Designing a Small Protein to Bind Imm1

A methionine, flexible and nonpolar, sits on a strand of the bacterial immunity protein Imm1, with polar glutamines for neighbors. This mixed surface is the target for an 84-residue minibinder.

Target sequence: MKLNFKDYAIEPLPERDFLDANSLNDFLEDQRNESMMCKLVSDSGYQLQIGIDGDIGCAQFLSNDDMPPYYMALAPIQIIEEDSHDFDMTGSATYVASEHCLPFDLLKKIVIEFLQTGQRSELVKWEEV

Starting binder: MEPRRLTPEERVARARRWFEENFPADYTILKVVADGEDAAVVYYRRPDGTLYAAKLAGPGFSAEPPEPDLMPFVLKVDERDILQ

Modelled complex:
Amino acid sequence: MKLNFKDYAIEPLPERDFLDANSLNDFLEDQRNESMMCKLVSDSGYQLQIGIDGDIGCAQFLSNDDMPPYYMALAPIQIIEEDSHDFDMTGSATYVASEHCLPFDLLKKIVIEFLQTGQRSELVKWEEV
Amino acid sequence: MEPRRLTPEERVARARRWFEENFPADYTILKVVADGEDAAVVYYRRPDGTLYAAKLAGPGFSAEPPEPDLMPFVLKVDERDILQ
């Protein structure tokens, strides 16, 4: 499968395609220390929207038409003390509830499985939001 | 020449229209606000009473938006988040 990356920042990173897990893994590690929210569009007909902020991430799964339903990955363990984490996008606060805040290494596995299957990873539960 | 950015009022109107076009008709809009320079948030209730925020951000908040233009991101919220 193939994922198309699109960054929605004011000065976005270039759009690109990922065809293999190694290149995608290297890209995600390079972005770990940058705050980023982006979408990864699969040729399966689904997309994964992700946030990355150092050791914390989040993931939302939806169809490529942007319409409901939306599914949010549930963290198997709570990794922050606060009720939410701010994935600040260019001065616009995006508060993600603590039950949706994933360890970065788990987020990375979810994304790699999405590349390989085009579907929600079974490593976590998902709730409709 | 860069497209004109929308005013807060224009972003609110576009976010409301986008929500009405794409979300089920029985979802109830409670509040629509502009957020920062490039975003808007639609607070809404599902028929079962649960509360959410659809955050819209991206280049689609310009007068002549590129395609594709907005990233929707849906967040679970509570009454405290809406009534503030």
């Amino acid at each position: 499968m193939k994922l198309n990356f699109k960054d929605y920042a004011i000065e976005p990173l270039p759009e690109r395609d990922f065809l293999d897990a190694n290149s995608l893994n290297d890209f995600l590690e390079d972005q770990r220390n940058e705050s980023m929210m982006c979408k990864l569009v699969s040729d399966s007909g689904y997309q994964l929207q992700i946030g990355i902020d150092g050791d914390i991430g989040c993931a939302q799964f939806l169809s490529n038409d942007d319409m409901p339903p939306y599914y949010m990955a549930l963290a198997p363990i709570q990794i922050i003390e606060e009720d939410s984490h701010d994935f600040d996008m260019t001065g616009s606060a995006t508060y993600v509830a603590s039950e949706h805040c994933l360890p970065f290494d788990l987020l990375k596995k979810i994304v790699i499985e999405f590349l390989q299957t085009g579907q929600r990873s079974e490593l976590v539960k998902w709730e409709e939001v | 020449m860069e497209p004109r950015r929308l005013t807060p009022e224009e972003r609110v109107a576009r976010a409301r229209r986008w929500f009405e076009e794409n979300f089920p008709a029985d979802y109830t809009i409670l509040k629509v606000v502009a957020d920062g320079e490039d975003a808007a948030v639609v607070y809404y209730r599902r028929p079962d009473g649960t509360l959410y925020a659809a955050k819209l951000a991206g280049p689609g908040f310009s007068a002549e938006p590129p395609e594709p233009d907005l990233m929707p991101f849906v967040l679970k919220v509570d009454e405290r988040d809406i009534l503030q």

All structures and changes in binding described here are computed, and none has been checked by experiment. The binder lays its fourth strand across the target's Met37, Gln49 and Gln60, making backbone hydrogen bonds to the glutamines. Each mutant is built from and compared with the baseline, the best design so far.

The binder's Arg46, on its second strand, forms a salt bridge with the target's Glu128 and a hydrogen bond to the backbone of Val129. Is R46E predicted to be the better binder? No, it is predicted to be worse. Glutamate finds no steady partner, probably because its negative charge is unwelcome at the target's acidic tail.

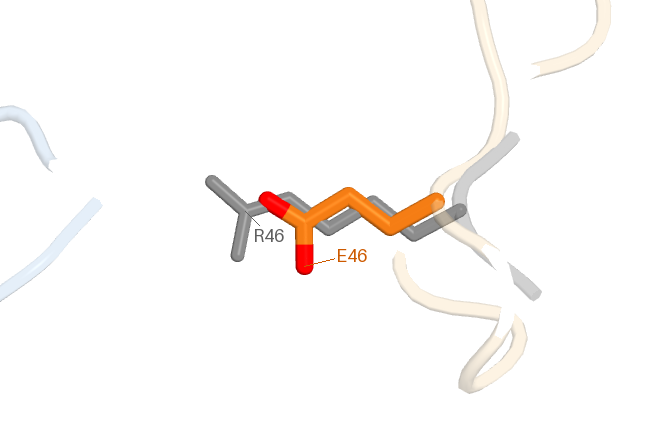
R46E, with no target residue near enough to draw and the old binder overlaid on the new pose; close-ups show old side chains in gray, new ones in orange and target residues in blue. Throughout, dashed lines are the polar contacts of just the one model drawn; the description keeps to bonds found in a majority of the models.

On the binder's fourth strand, Phe73 rests against the target's Met37, Gln49, Gln60, Met72 and Thr94. What does F73R do to predicted affinity? It lowers it. Arginine keeps only Met37, and a charged, flexible chain seems a poor substitute for a flat nonpolar ring.

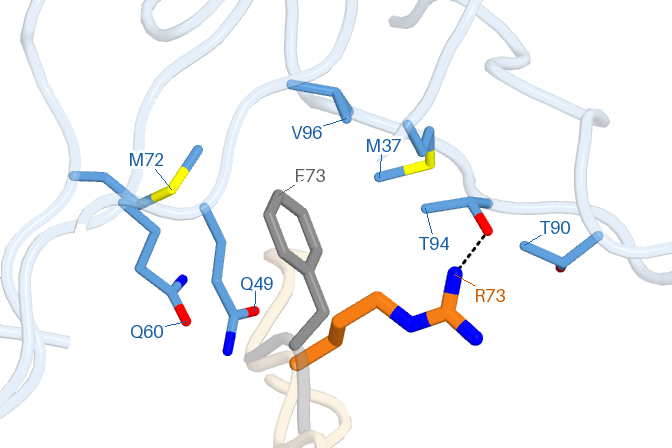
F73R among the target's Met37, Gln49, Gln60, Met72 and Thr94.

The next mutant pairs R46Y with P72G. The binder's Arg46 holds the target's tail, while its fourth-strand Pro72 touches the target's Asp66 and bonds through its backbone to Gln49. Is modelled binding tighter, looser or the same? Looser. Tyrosine makes no lasting contact, and glycine keeps the backbone bond but loses Asp66. Lost charge, added flexibility or both could be responsible.

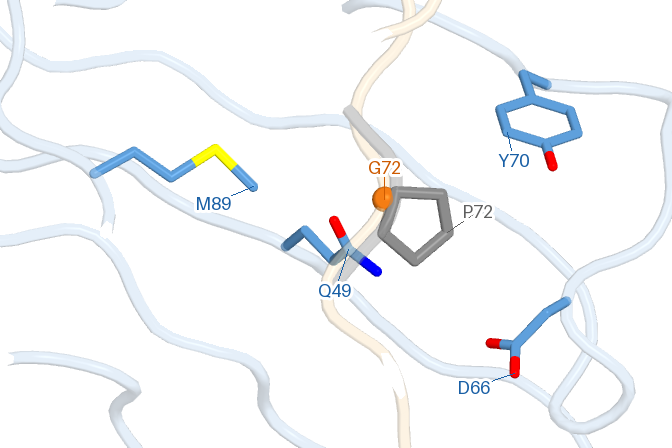
P72G with the target's Gln49, Asp66 and Tyr70.

The binder's third-strand Tyr52 lies against the target's Val129, and its loop residue Leu70 only grazes Tyr8. Do Y52F and L70T together give a better predicted binder? Yes, and both enter the baseline. Phenylalanine still meets Val129, while threonine hydrogen-bonds to the target's Asp66 and, through its backbone, to Lys39. A small polar residue plausibly suits these charged neighbors, though neither mutation is tested alone.

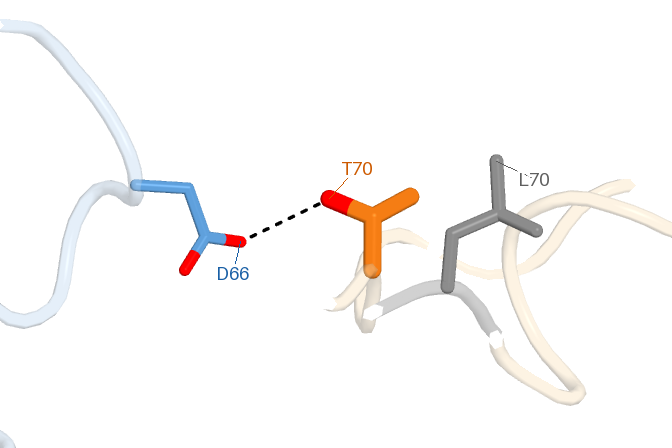
L70T beside the target's Asp66.

Asn22, in the binder's first helix, touches the target's Met67. How does N22K change computed affinity? It raises it, and the mutation is kept. Lysine preserves that contact and adds a hydrogen bond to the backbone of the target's Asp65. Its reach and positive charge probably suit this acidic loop.

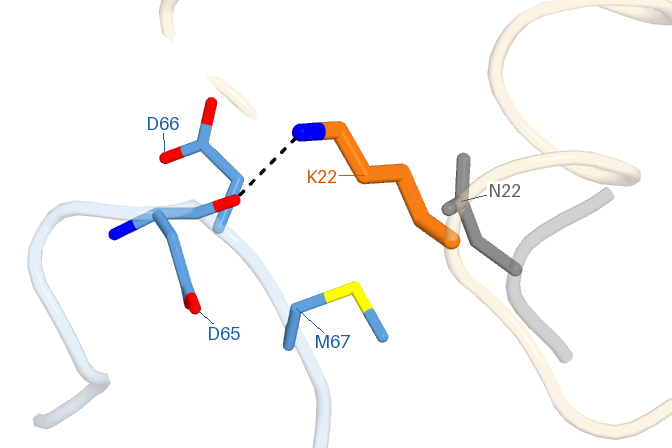
N22K next to the target's Asp65, Asp66 and Met67.

The binder's Pro72 now sits against the target's Asp66 and Tyr70, still bonded through its backbone to Gln49. Should we expect tighter, looser or unchanged binding from P72F? The prediction is looser. Phenylalanine reaches the target's Leu62 as well, but the backbone bond disappears. Proline may hold the strand in a shape that matters more than extra surface.

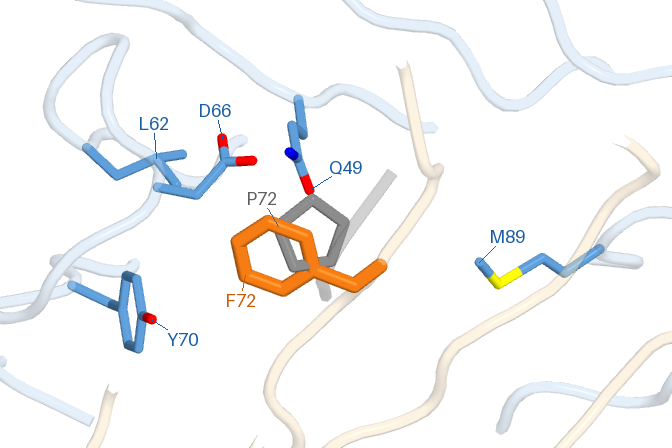
P72F among the target's Gln49, Leu62, Asp66 and Tyr70.

The binder's Lys22 touches the target's Met67 and bonds to the Asp65 backbone. Is K22E predicted to improve on it? No, it comes out worse. Glutamate retains Met67 but cannot donate the hydrogen bond, and it brings negative charge toward the loop's aspartates. This supports the idea that the loop favors a positive partner.

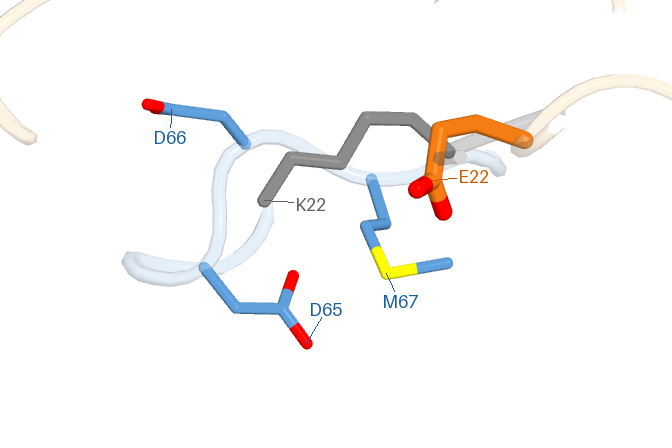
K22E alongside the target's Asp65, Asp66 and Met67.

R46L and F73I together replace the binder's arginine at the target's tail and its ring beside Met37 and the glutamines. What happens to predicted affinity? It falls. Leucine has no stable contact, and isoleucine trades all the ring's partners for the target's Met89. Nonpolar character alone seems insufficient, although the separate costs are unknown.

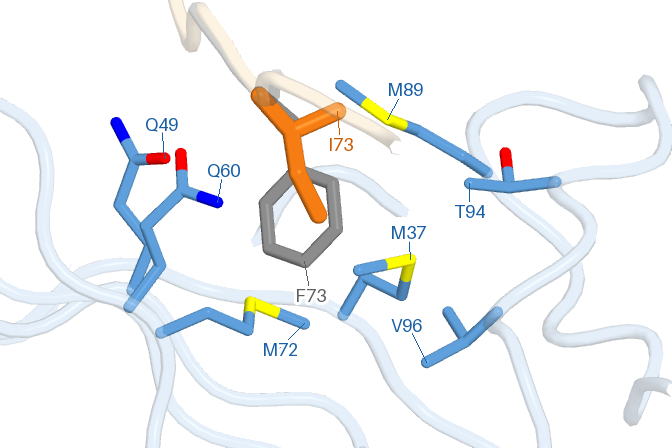
F73I with the target's Met37, Gln49, Gln60 and Met89.

The binder's Phe52 meets the target's Val129, and its fourth-strand Leu75 touches Thr94 and Val96. With F52W and L75F, is computed binding tighter, looser or the same? Looser. Tryptophan stays on Val129, while the new phenylalanine keeps Thr94 and exchanges Val96 for Tyr95. The binder also loses its Arg46 salt bridge and a Lys55 hydrogen bond, so the added bulk may disturb neighboring contacts.

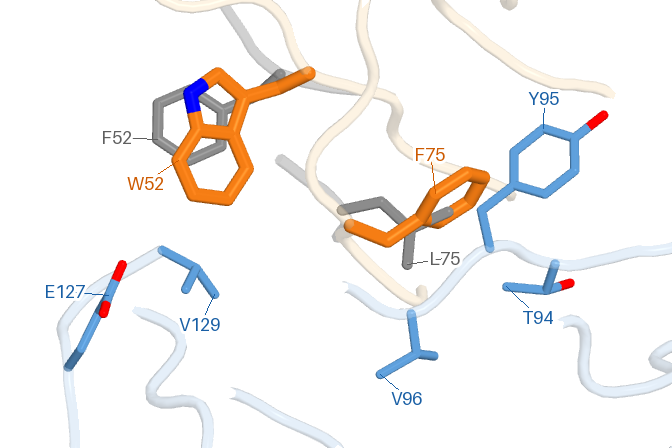
L75F and F52W near the target's Thr94, Tyr95, Val96 and Val129.

Asp69, in a binder loop, forms salt bridges with the target's Lys6 and Lys39. Does D69W make a better predicted binder? No, the two are comparable, and the baseline stands. Tryptophan gives up the bridges and leans on the target's Lys6 and Tyr8. The new packing may offset the lost charge pairing, or neither may contribute much.

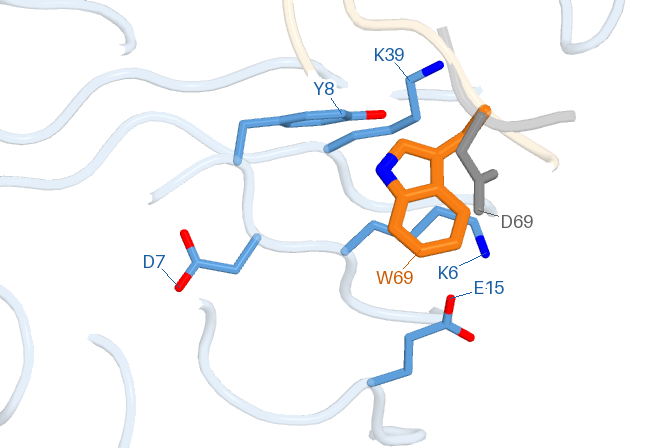
D69W near the target's Lys6, Tyr8 and Lys39.

Another mutant combines M71W and F73L on the binder's fourth strand. Met71 nestles among the target's Tyr8, Met37, Cys38, Gln49 and Met89, beside the patch that Phe73 covers. What does the pair do to modelled affinity? It lowers it sharply. Tryptophan hydrogen-bonds to Gln49 but loses Met89, and leucine retains only Met37 and Gln60. Reshaping both side chains probably spoils the central fit, though the blame cannot be divided.

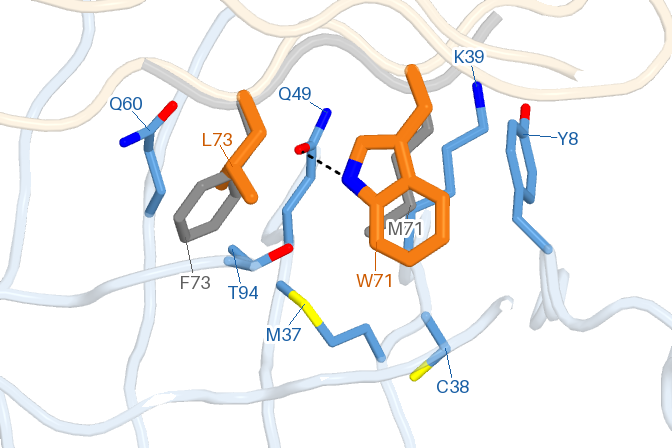
M71W and F73L among the target's Tyr8, Met37, Cys38, Gln49 and Gln60.

The binder's Phe52 contacts the target's Val129, and its Thr70 makes a backbone bond to Lys39. What is the predicted verdict on F52I with T70S: tighter, looser or the same? Looser. Both contacts survive, and serine also bonds to the target's Asp66, so the mutated positions offer no clear explanation. Elsewhere, the binder's Pro72, Leu75 and Lys76 each lose some packing, which may reflect a small shift in pose.

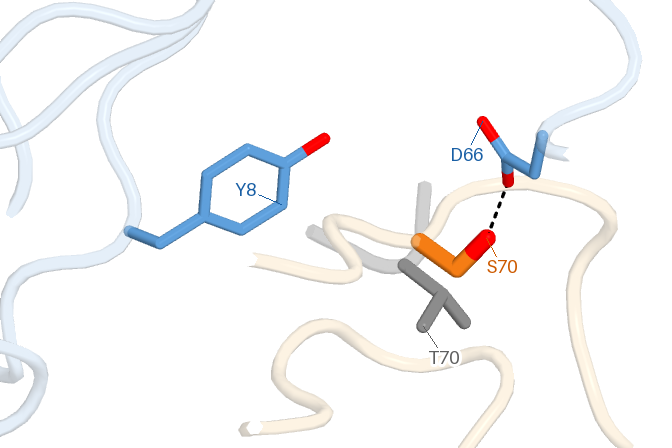
T70S with the target's Tyr8 and Asp66.

Pro59, in a binder loop, rests on the target's Tyr8. Is P59R predicted to bind better? Yes, and it joins the baseline. Arginine makes no steady contact with the target, so the contacts do not explain the gain. A freer loop or added positive charge near an acidic protein could help, but these are guesses.

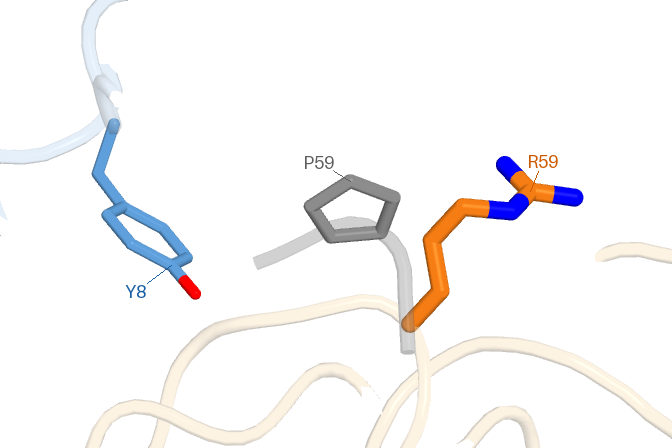
P59R near the target's Tyr8.

R46F and K55D arrive together. The binder's Arg46 pairs with the target's Glu128, while its third-strand Lys55 touches Met89 and hydrogen-bonds to Ser92, Ala93 and Thr94. Where does predicted affinity go? Far down. Phenylalanine lies against Glu128 and Val129 without a salt bridge, and aspartate keeps only Met89 and the Thr94 bond. Being short and unable to donate to backbone carbonyls, aspartate is probably a poor stand-in for lysine, but either mutation could drive the drop.

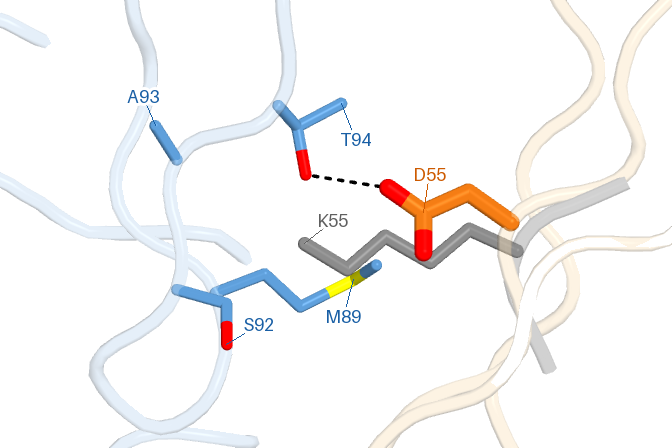
K55D facing the target's Met89, Ser92, Ala93 and Thr94.

F73Y adds just a hydroxyl to the binder's ring, which touches the target's Met37, Gln49, Gln60, Met72 and Thr94. Is expected binding tighter, looser or the same? Much looser. Tyrosine keeps most of those neighbors, swapping Thr94 for Met89, but its hydroxyl finds no hydrogen bond with the target. The likely cost is fitting an unsatisfied polar group into a snug space.

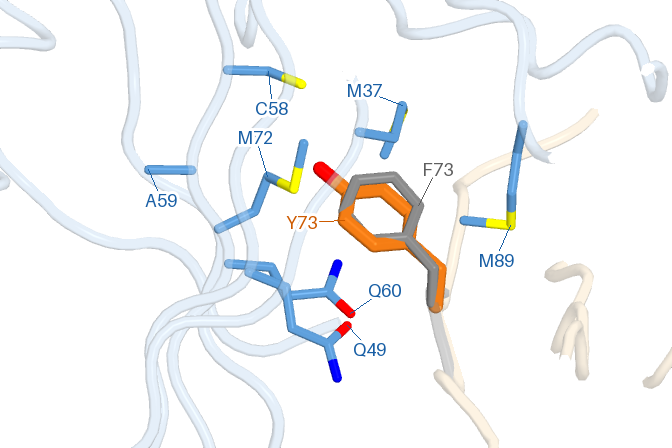
F73Y among the target's Met37, Gln49, Gln60, Met72 and Met89.

The binder's loop residue Phe23 lies on the target's Pro68 and Tyr70, while Ala39 on its second strand just brushes Thr90. Is the mutant with F23N and A39L the better predicted binder? No, it is about equal, and neither mutation is kept. Asparagine hardly reaches Pro68, whereas leucine gains the target's Met89 and Ser92. A loss on one side may cancel a gain on the other.

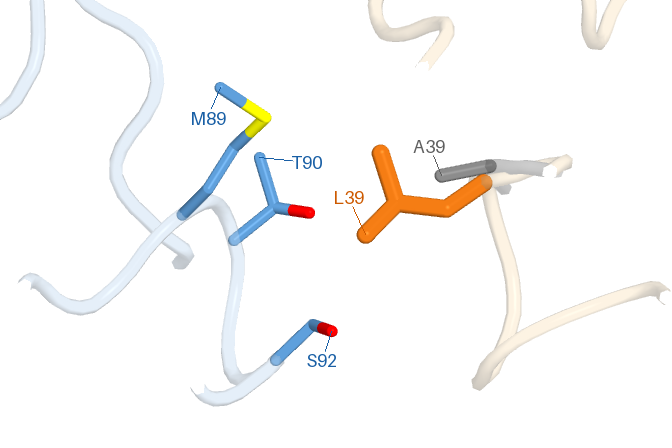
A39L next to the target's Met89, Thr90 and Ser92.

In the current baseline, the binder's Met71 touches the target's Tyr8, Cys38, Lys39, Gln49 and Met89. What does M71Q do to computed affinity? It reduces it. Glutamine is similar in length but holds on to Tyr8 alone. Its polar amide probably suits this partly nonpolar pocket less well than methionine's greasy tip.

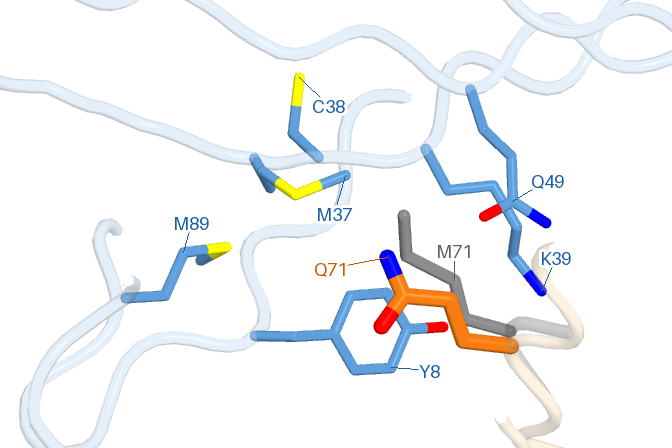
M71Q with the target's Tyr8, Cys38, Lys39, Gln49 and Met89.

F73W puts a larger ring where the binder's phenylalanine meets the target's Met37, Gln49, Gln60, Met72 and Thr94. Is predicted binding tighter, looser or the same? Far looser. Tryptophan loses Thr94 and spreads to the target's Cys58, Ala59 and Met89, while the binder's Arg46 salt bridge and a Lys55 hydrogen bond vanish. The ring seems too large to fit without unsettling the surrounding interface.

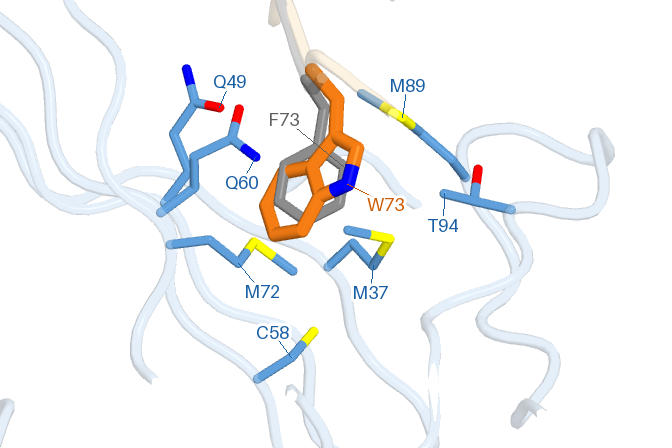
F73W among the target's Met37, Gln49, Cys58, Gln60, Met72 and Met89.

The best design overall carries N22K, Y52F, P59R and L70T. It is predicted to bind far better than the starting design, and its interface is modelled with confidence.

Final binder: MEPRRLTPEERVARARRWFEEKFPADYTILKVVADGEDAAVVYYRRPDGTLFAAKLAGRGFSAEPPEPDTMPFVLKVDERDILQ

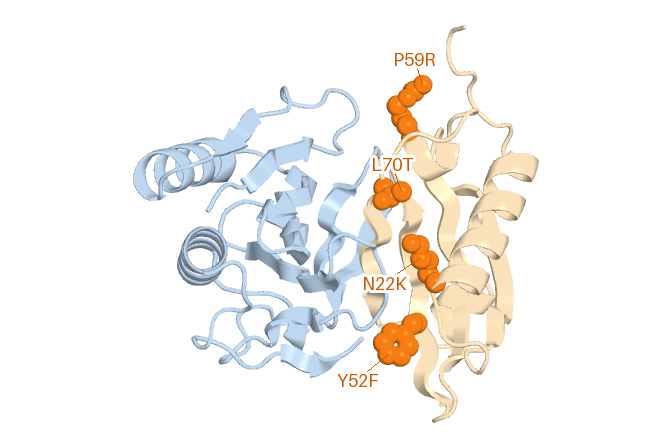
The final complex, with the target in pale blue, the binder in pale orange and side chains that differ from the start as orange spheres.

The predictions favor a binder whose fourth strand fits closely across the target's Met37, Gln49 and Gln60 and keeps its backbone hydrogen bonds. On that strand they prefer a flexible nonpolar methionine at 71, proline at 72 and, above all, phenylalanine at 73, where even tyrosine and tryptophan fare far worse.

Around this core they favor long, positive binder side chains: Lys22 at the target's Asp65 loop, Arg46 at Glu128, and probably Lys55 along Ser92 to Thr94. A small polar residue at binder position 70 and phenylalanine at 52 are supported only as a pair, and Arg59 is favored for reasons that remain unclear. Position 69 tolerates a very different side chain. The predictions argue against negative charge facing the target's acidic loop or tail, polar groups at binder positions 71 and 73, and extra bulk that gains contacts at the expense of existing hydrogen bonds and salt bridges.